Antibody variants against a Salmoninae CARD domain-containing protein

The target is a CARD domain-containing protein from Salmoninae.

Target sequence: MAAEGLNKERVNMVKRLTEANIKCLVDILFSKNVINQFEKEAIMEAHGRADKARFLVDITYAKGERASELMITLLKEVDPTLYNDIFLRTDSMDCMDGSTVFNMR

Starting antibody Fv, numbered sequentially along each chain: VH: QVQLVQSGAEVKKPGASVKVSCKAFGYTFTTSGIHWVRQAPGQGLEWVGWIFSRSGKTNYAQKFQGRVTMTRDTSISTAYMELSRLRSDDTAVYYCARHDPGPARTDIWGQGTMVTVSS VL: DIQMTQSPSSVSASVGDRVTIACRASESNEFNLNWYQQRPGKAPQLLIYAASRLLSGVPSRFSGSGSGTDFTLTINSLQPEDFATYYCQQSYNNQMTFGGGTKLEIK

Computed backbone of the complex, before any changes:
Amino acid sequence: MAAEGLNKERVNMVKRLTEANIKCLVDILFSKNVINQFEKEAIMEAHGRADKARFLVDITYAKGERASELMITLLKEVDPTLYNDIFLRTDSMDCMDGSTVFNMR
Amino acid sequence: QVQLVQSGAEVKKPGASVKVSCKAFGYTFTTSGIHWVRQAPGQGLEWVGWIFSRSGKTNYAQKFQGRVTMTRDTSISTAYMELSRLRSDDTAVYYCARHDPGPARTDIWGQGTMVTVSS
Amino acid sequence: DIQMTQSPSSVSASVGDRVTIACRASESNEFNLNWYQQRPGKAPQLLIYAASRLLSGVPSRFSGSGSGTDFTLTINSLQPEDFATYYCQQSYNNQMTFGGGTKLEIK
């Protein structure tokens, strides 16, 4: 599930999101009414990149499944490398569950 | 221990002002915001506004615009709410509360401050 | 401005019962809905945020559901400490409106 997936990858998201990416994601999430003004200010007032990333990920996770799904979709556009490393790896684990060679997706 | 400690009860006359303090202990004051919420006797909760501790940015409930001022002093980890031109229907318990924007964090409330407005 | 309407305004129940409290918003909040518990003489405490996420330390007998305009708080297997007043709060816009409250009383 998207929320569970986001929570599992929290540490990697916090380590790897850049400040520019965080500001971009916050702006989009706010513009789509996923986060409110209070939440946007909480993220943007945090001290430094890592705390901004923690607040962004944690607030989005707290908003539930649809919010988490949107966040992951937006990450694909904003940081394709991070998206591939984290969430495509998760998709690859699904392939390992079923088969190795014959499940070529 | 993480806690918020508020100033003591106040009795005021209509037209006066009151300033309630909220001192934070056990966490870094500038990492969060402070909400103010009031509750008239026998009534429900009413949001008054919030202030970010680091920036001092505020957001007030529409009802209180022009009468409420929220401030803070980061050197003593203290938030303040001042309500002016008091009237009898401002009689309430006024709470401060920390909202940690990180999820699954402790929701910490002050003990409340009774403000009584009477002739 | 988003109006929050809770129902019922009060409910009587016994220990072990399942209780459901409803909260309706005048406009869609998406998932931006919090639930608070207030025991008599105490400050309120956050139970649930984002409609369905339990705050750390909240017993699993509490659950929240819903999105948009219709939300519910459910308490499974009611315990003596659960007799309190419950409030919903929208956090969708910057006005953070509370519902009117639901008082849960022991039968």

All structures and binding effects described here are predicted by computation, and none has been measured.

The first variant, light-chain S91H, is computed to be unfavorable. In the starting design, this CDR-L3 serine makes a hydrogen bond through its backbone to target Asn36. The histidine variant cannot be placed reliably on the target, so crowding by the larger ring is only a possible cause. Serine stays.

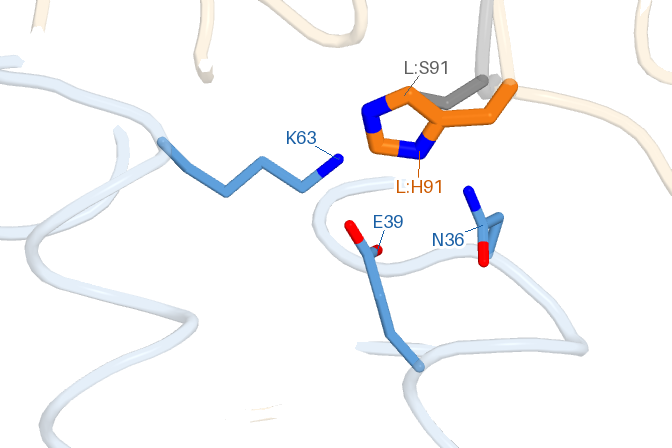
Light-chain S91H is overlaid on the earlier pose near target Asn36, Glu39 and Lys63, with the old side chain gray, the new one orange and target residues blue. Dashes in these pictures mark polar contacts in a single prediction; the text follows the consensus of the predictions, so the two can differ.

Heavy-chain W50V is computed to be strongly unfavorable and is also dropped. Trp50, in CDR-H2, lies against target Phe38, an aromatic residue on a helix. With valine, no dependable binding arrangement emerges, plausibly because so short a side chain cannot replace the broad face of the indole.

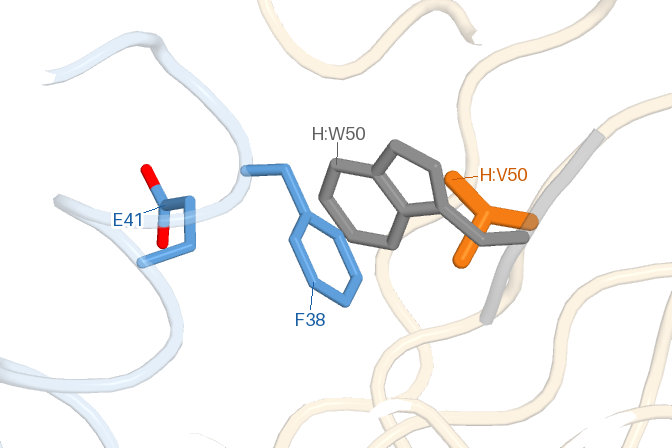
Heavy-chain W50V is overlaid on the earlier pose beside target Phe38 and Glu41.

For heavy-chain F52L, in the same loop, the computed effect is strongly favorable. Leucine meets the same target residues as phenylalanine did: Phe38, Glu41, Ala42 and Glu45. The antibody shifts, however. Heavy-chain Asn59 gains a hydrogen bond to target Gln37, light-chain Asn29 bonds to the backbone of target Asn33, and light-chain Phe31 reaches target Val34. The smaller side chain may let both chains settle more comfortably. This becomes the best design so far.

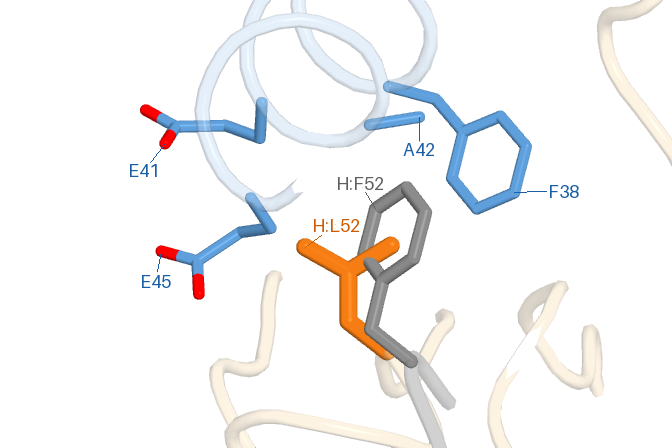
Heavy-chain F52L is shown with target Phe38, Glu41, Ala42 and Glu45.

On that background, heavy-chain R54H is computed to be strongly unfavorable. Histidine preserves the arginine's packing and hydrogen bonding with target His47 but loses its bond to the backbone of target Glu45. Other contacts lapse too, including that of heavy-chain Leu52 with target Ala42. The arginine's reach seems to steady this pose, and it is retained.

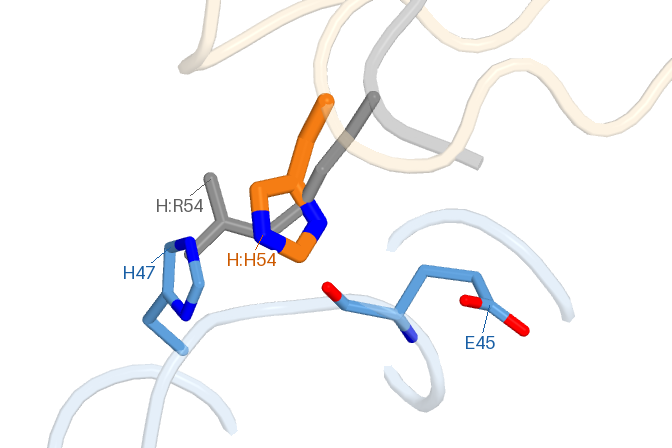
Heavy-chain R54H is shown with target Glu45 and His47.

Heavy-chain L52I has a large unfavorable computed effect. Leucine lies along the target helix from Phe38 to Glu45, whereas its isomer leaves the antibody's placement uncertain. Since size and hydrophobicity hardly change, shape is the likely cause: isoleucine branches next to the backbone, where there may be little room. Leucine stays.

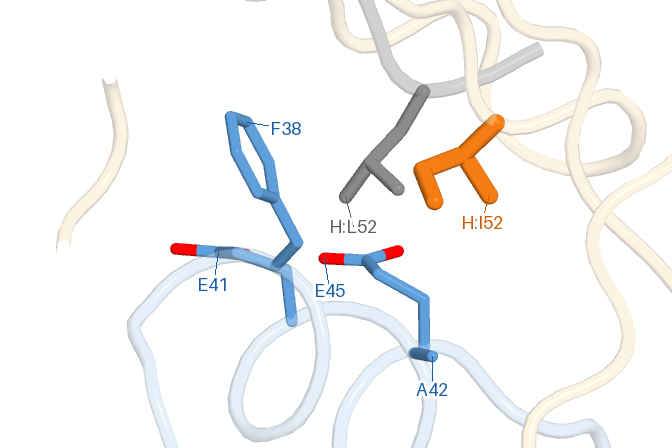
Heavy-chain L52I appears beside target Phe38, Glu41, Ala42 and Glu45.

The framework substitution light-chain Y49T is computed to be strongly unfavorable. Tyrosine rests on target Ala62, which threonine only grazes. Hydrogen bonds rearrange elsewhere, with light-chain Asn32 losing its bond to target Asn36 and light-chain Tyr92 gaining one to target Asn33. The ring may act as a prop that orients the antibody, and it is kept.

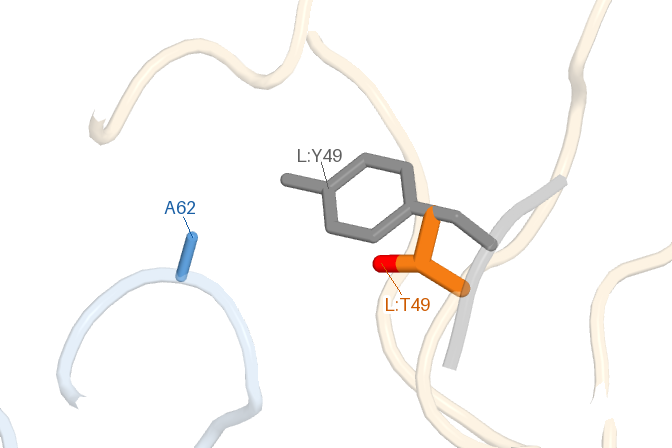
Light-chain Y49T is shown with target Ala62.

In CDR-H3, heavy-chain G102S is computed to be favorable. Glycine has no consistent target contact, and serine only brushes target Ile59 and Ala62. Its neighbors change more: heavy-chain Pro101 now meets target Ala42, and Pro103 moves from target Asp58 to Ile59. Although heavy-chain Asn59 loses its bond to target Gln37, replacing a flexible glycine may hold the loop in a better shape for nonpolar packing. Ser102 joins Leu52 in the best design so far.

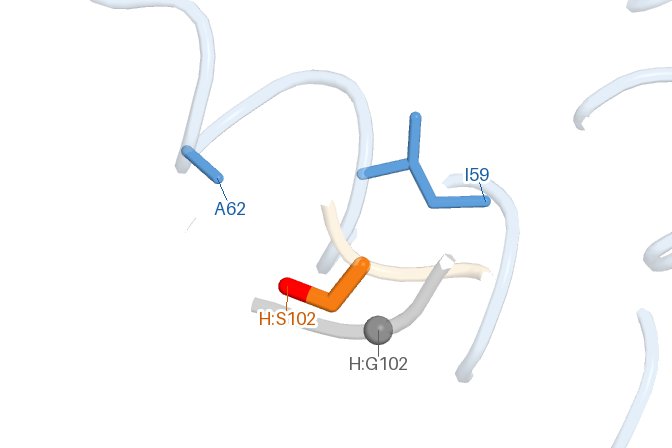
Heavy-chain G102S is shown with target Ile59 and Ala62.

Heavy-chain T31R, in CDR-H1, is computed to be about neutral. Threonine makes no lasting contact, while arginine forms a salt bridge with target Asp51 and leans on target Phe55. The cost of desolvating and ordering a long charged side chain may cancel these gains. The substitution is not adopted.

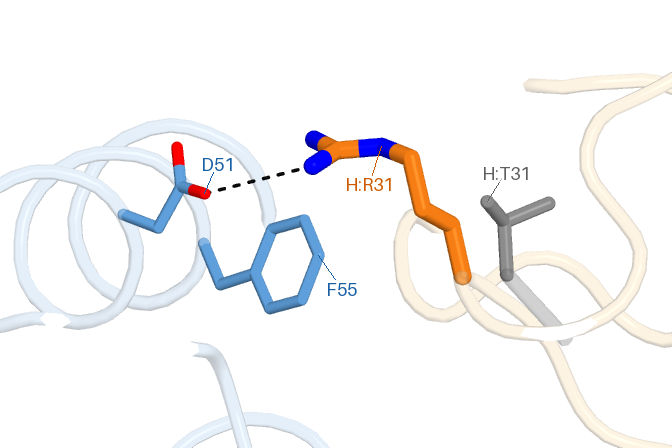
Heavy-chain T31R appears beside target Asp51 and Phe55.

A variant combining heavy-chain S55Y and P101R with light-chain N94H is computed to be unfavorable and is set aside. Tyr55 replaces the serine's hydrogen bond to target Glu45 with packing, and Arg101 contacts target Phe55 in place of Ala42. Light-chain His94 makes a hydrogen bond to target Gln37, where asparagine had only packed. Depriving a carboxylate of a partner or bringing a charge to a nonpolar patch could each be costly, but the effects cannot be separated.

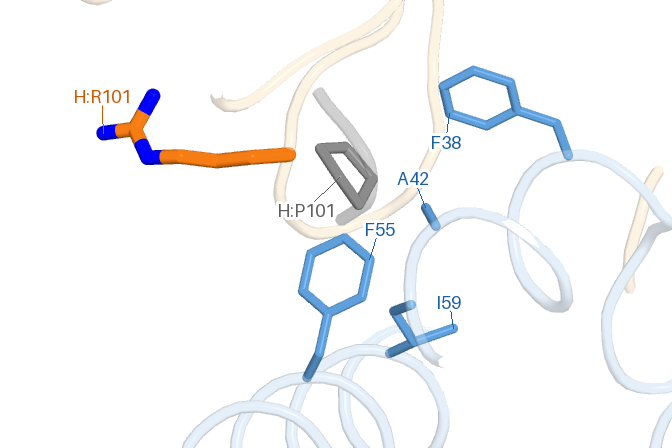
Heavy-chain P101R is shown with target Phe38, Ala42, Phe55 and Ile59.

Heavy-chain G33M together with light-chain N32S and R53S gives a strongly unfavorable computed result. Light-chain Asn32 had bonded to the backbone of target Asn33 and Val34 and to Asn36 and Lys63, and serine keeps none of this network. Light-chain Ser53 holds the bond to the target Ala62 backbone but gives up packing on Lys63 and Gly64. Heavy-chain Met33 gains a firmer contact with target Phe38 while heavy-chain Trp50 and His35 lose theirs, which suggests competition for the ring. Any of these changes could be responsible, and none is kept.

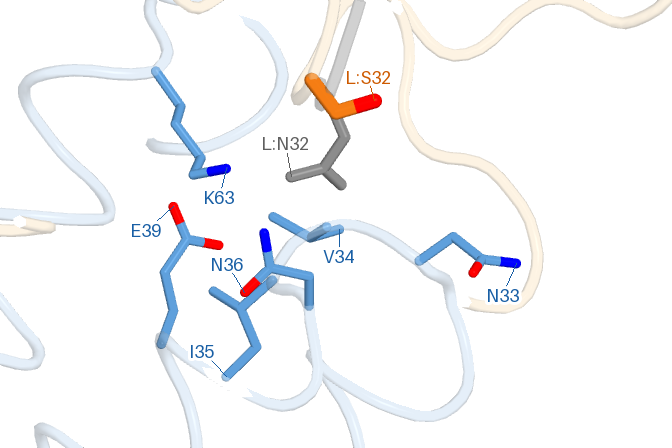
Light-chain N32S is shown with target Asn33, Val34, Ile35, Asn36, Glu39 and Lys63.

Combining heavy-chain P101I and P103K with light-chain N93G is computed to be favorable. Where Pro101 met only target Ala42, isoleucine also covers Phe38 and Phe55, a good chemical match for a hydrophobic side chain. Lys103 surrenders the proline's packing on target Ile59, Ala62 and Lys63, but heavy-chain Ala104 takes over at Ile59 and Lys63. Light-chain Gly93 replaces glancing contacts with a backbone-to-backbone hydrogen bond to target Gln37, perhaps allowed by glycine's conformational freedom. The credit belongs to the group, and all three enter the best design so far.

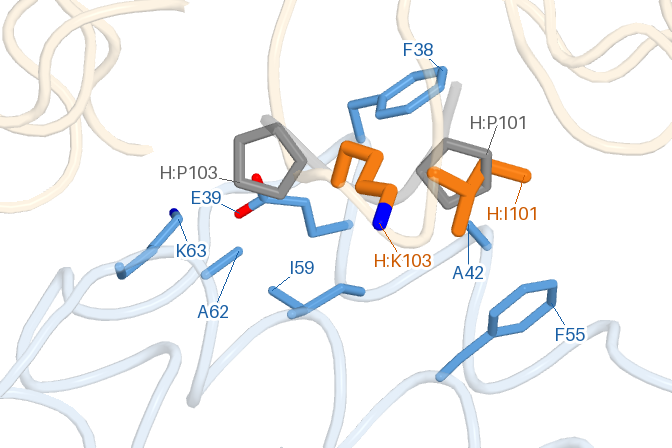
Heavy-chain P101I and P103K are shown with target Phe38, Glu39, Ala42, Phe55, Ile59, Ala62 and Lys63.

Heavy-chain H99F is computed to be strongly unfavorable. Phenylalanine keeps the histidine's contact with target Phe38 and extends to Glu39, but heavy-chain Ile101 parts from target Phe38 and heavy-chain Ala104 from target Lys63. The larger ring may displace its CDR-H3 neighbors while pressing a nonpolar surface against a carboxylate. Histidine stays.

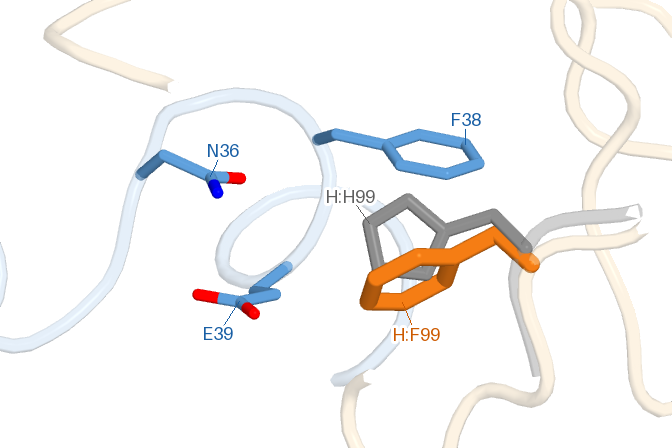
Heavy-chain H99F appears beside target Asn36, Phe38 and Glu39.

At the same position, heavy-chain H99I makes little computed difference and is not taken forward. Isoleucine sits against target Phe38 as histidine does. This suggests that histidine's polar groups are dispensable and that the trouble with phenylalanine lies mainly in its bulk or shape.

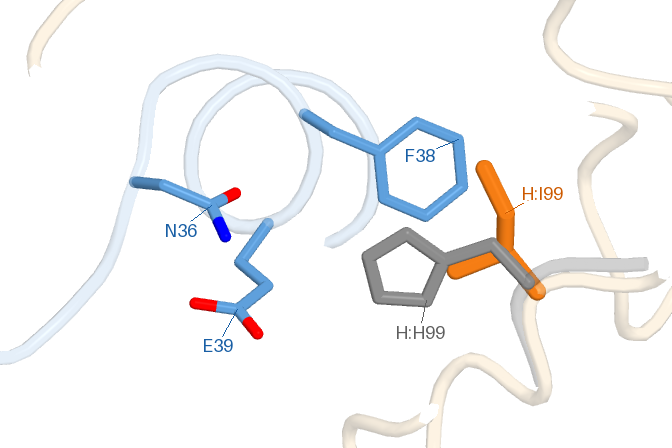
Heavy-chain H99I appears beside target Asn36, Phe38 and Glu39.

Light-chain F31L is computed to be roughly neutral. The CDR-L1 phenylalanine lies on target Val34, Arg66 and Ala67, whereas leucine only skims that region. Light-chain Glu30 gains a contact with target Asn33, which may compensate, though the contacts do not fully explain the tolerance. Phenylalanine remains.

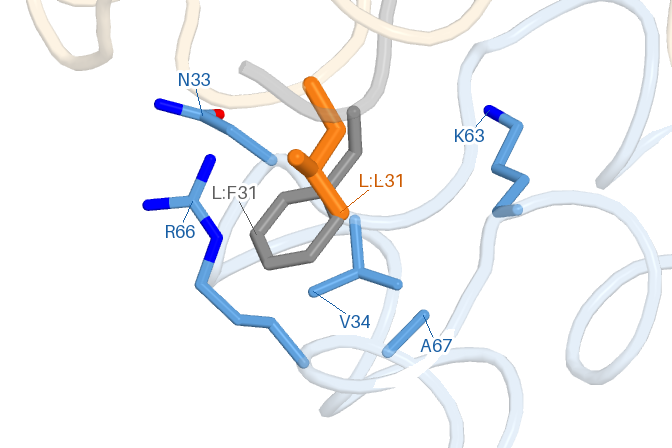
Light-chain F31L is shown with target Asn33, Val34, Lys63, Arg66 and Ala67.

Heavy-chain R54H, tried again on the best design so far, leaves the computed outcome essentially unchanged. Here arginine engages only target His47 and has no bond to the Glu45 backbone to lose. Histidine finds a different seat, bonding to the backbone of target Ala42 and resting against Ala42, Glu45 and Ala46, while heavy-chain Lys57 forms a salt bridge with target Glu45. These replacements may explain why a previously costly substitution is now tolerated. Arginine is kept.

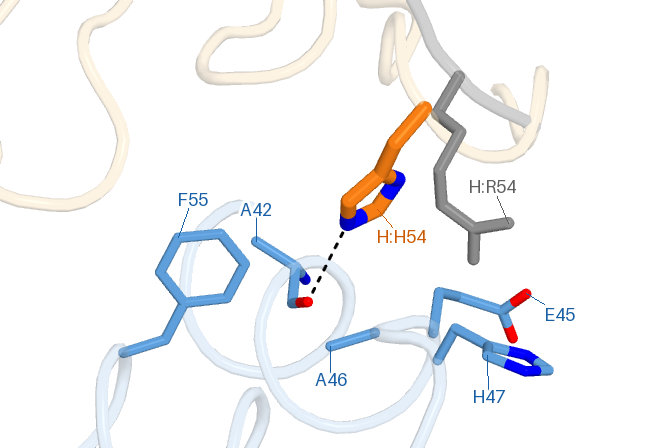
Heavy-chain R54H is shown with target Ala42, Glu45, Ala46, His47 and Phe55.

Heavy-chain L52V and K103F with light-chain N32I are together computed to be strongly unfavorable. Val52 reaches only target Phe38, leaving Glu41, Ala42 and Glu45, and Phe103 makes as little contact as the lysine did. Light-chain Ile32 touches target Lys63, but its side chain cannot form the asparagine's hydrogen bonds. Earlier variants make positions 52 and 32 the likelier causes, although neither is isolated here. The combination is dropped.

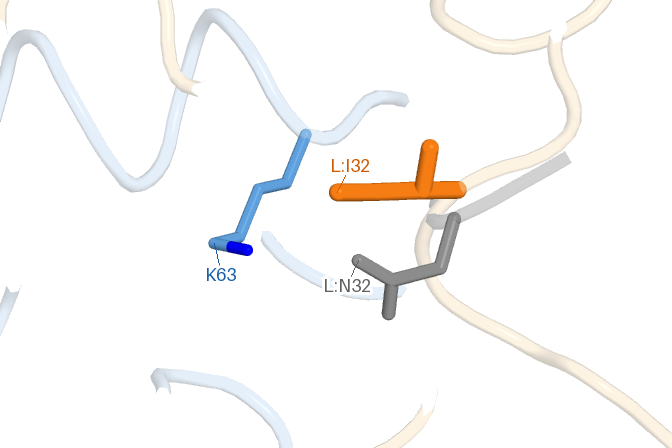
Light-chain N32I is shown beside target Lys63, with the earlier binder overlaid on the new pose.

Light-chain S91G is computed to have no appreciable effect. Serine by now packs against target Asn36, and glycine loses that contact, which therefore appears to contribute little. Alongside the earlier histidine result, this hints that being small matters more here than having a hydroxyl. Serine stays.

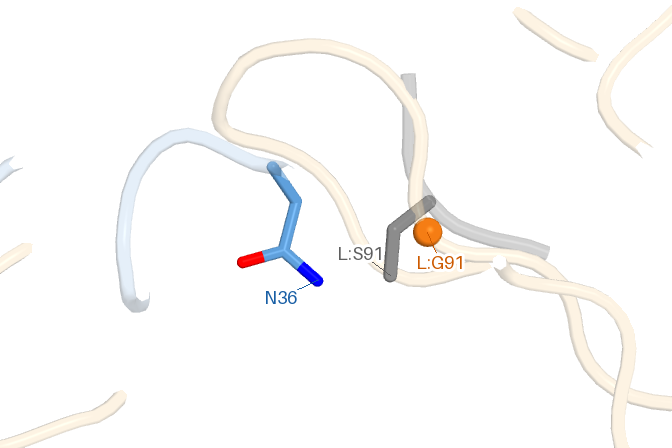
Light-chain S91G is shown with target Asn36.

The best design overall carries heavy-chain F52L, P101I, G102S and P103K with light-chain N93G. It is computed to be much more favorable than the start, and its interface is predicted with confidence.

Final sequence: VH: QVQLVQSGAEVKKPGASVKVSCKAFGYTFTTSGIHWVRQAPGQGLEWVGWILSRSGKTNYAQKFQGRVTMTRDTSISTAYMELSRLRSDDTAVYYCARHDISKARTDIWGQGTMVTVSS VL: DIQMTQSPSSVSASVGDRVTIACRASESNEFNLNWYQQRPGKAPQLLIYAASRLLSGVPSRFSGSGSGTDFTLTINSLQPEDFATYYCQQSYGNQMTFGGGTKLEIK

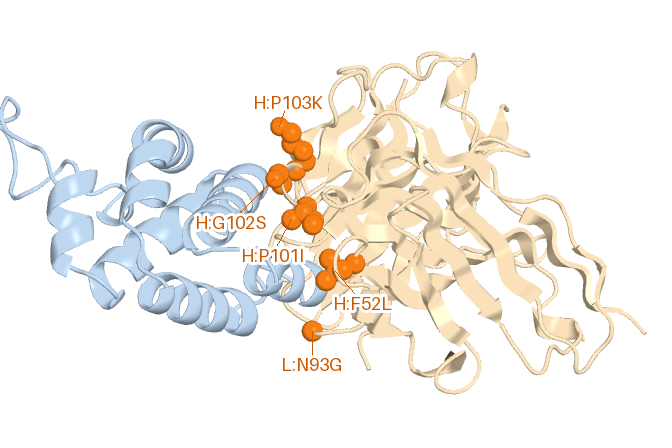
The whole final complex is shown with the target pale blue, the binder pale orange and the side chains that differ from the start as orange spheres.

The predictions favor a binder that surrounds target Phe38 and the adjoining helical surface with well-fitted, largely nonpolar side chains. On the heavy chain, this means a broad tryptophan at 50, leucine at 52, and a medium-sized residue such as histidine or isoleucine at 99. Serine is preferred to glycine at 102, and an isoleucine at 101 that reaches target Phe55 is favored as part of a combination. At the edge of this patch, polar heavy-chain Arg54 and Ser55 meet target His47 and Glu45, with the need for arginine depending on the rest of the design.

On the light chain, the favored designs keep Tyr49, a small residue at 91, and Asn32 bonded to target Asn33, Asn36 and Lys63, while Gly93 bonds to the target Gln37 backbone. The evidence for positions 32 and 93 comes only from combined substitutions. The predictions argue against shrinking heavy-chain Trp50 or light-chain Tyr49, branching near the backbone at heavy-chain 52, and placing phenylalanine at heavy-chain 99 or histidine at light-chain 91. They reward fit around the central helix more than an added peripheral salt bridge.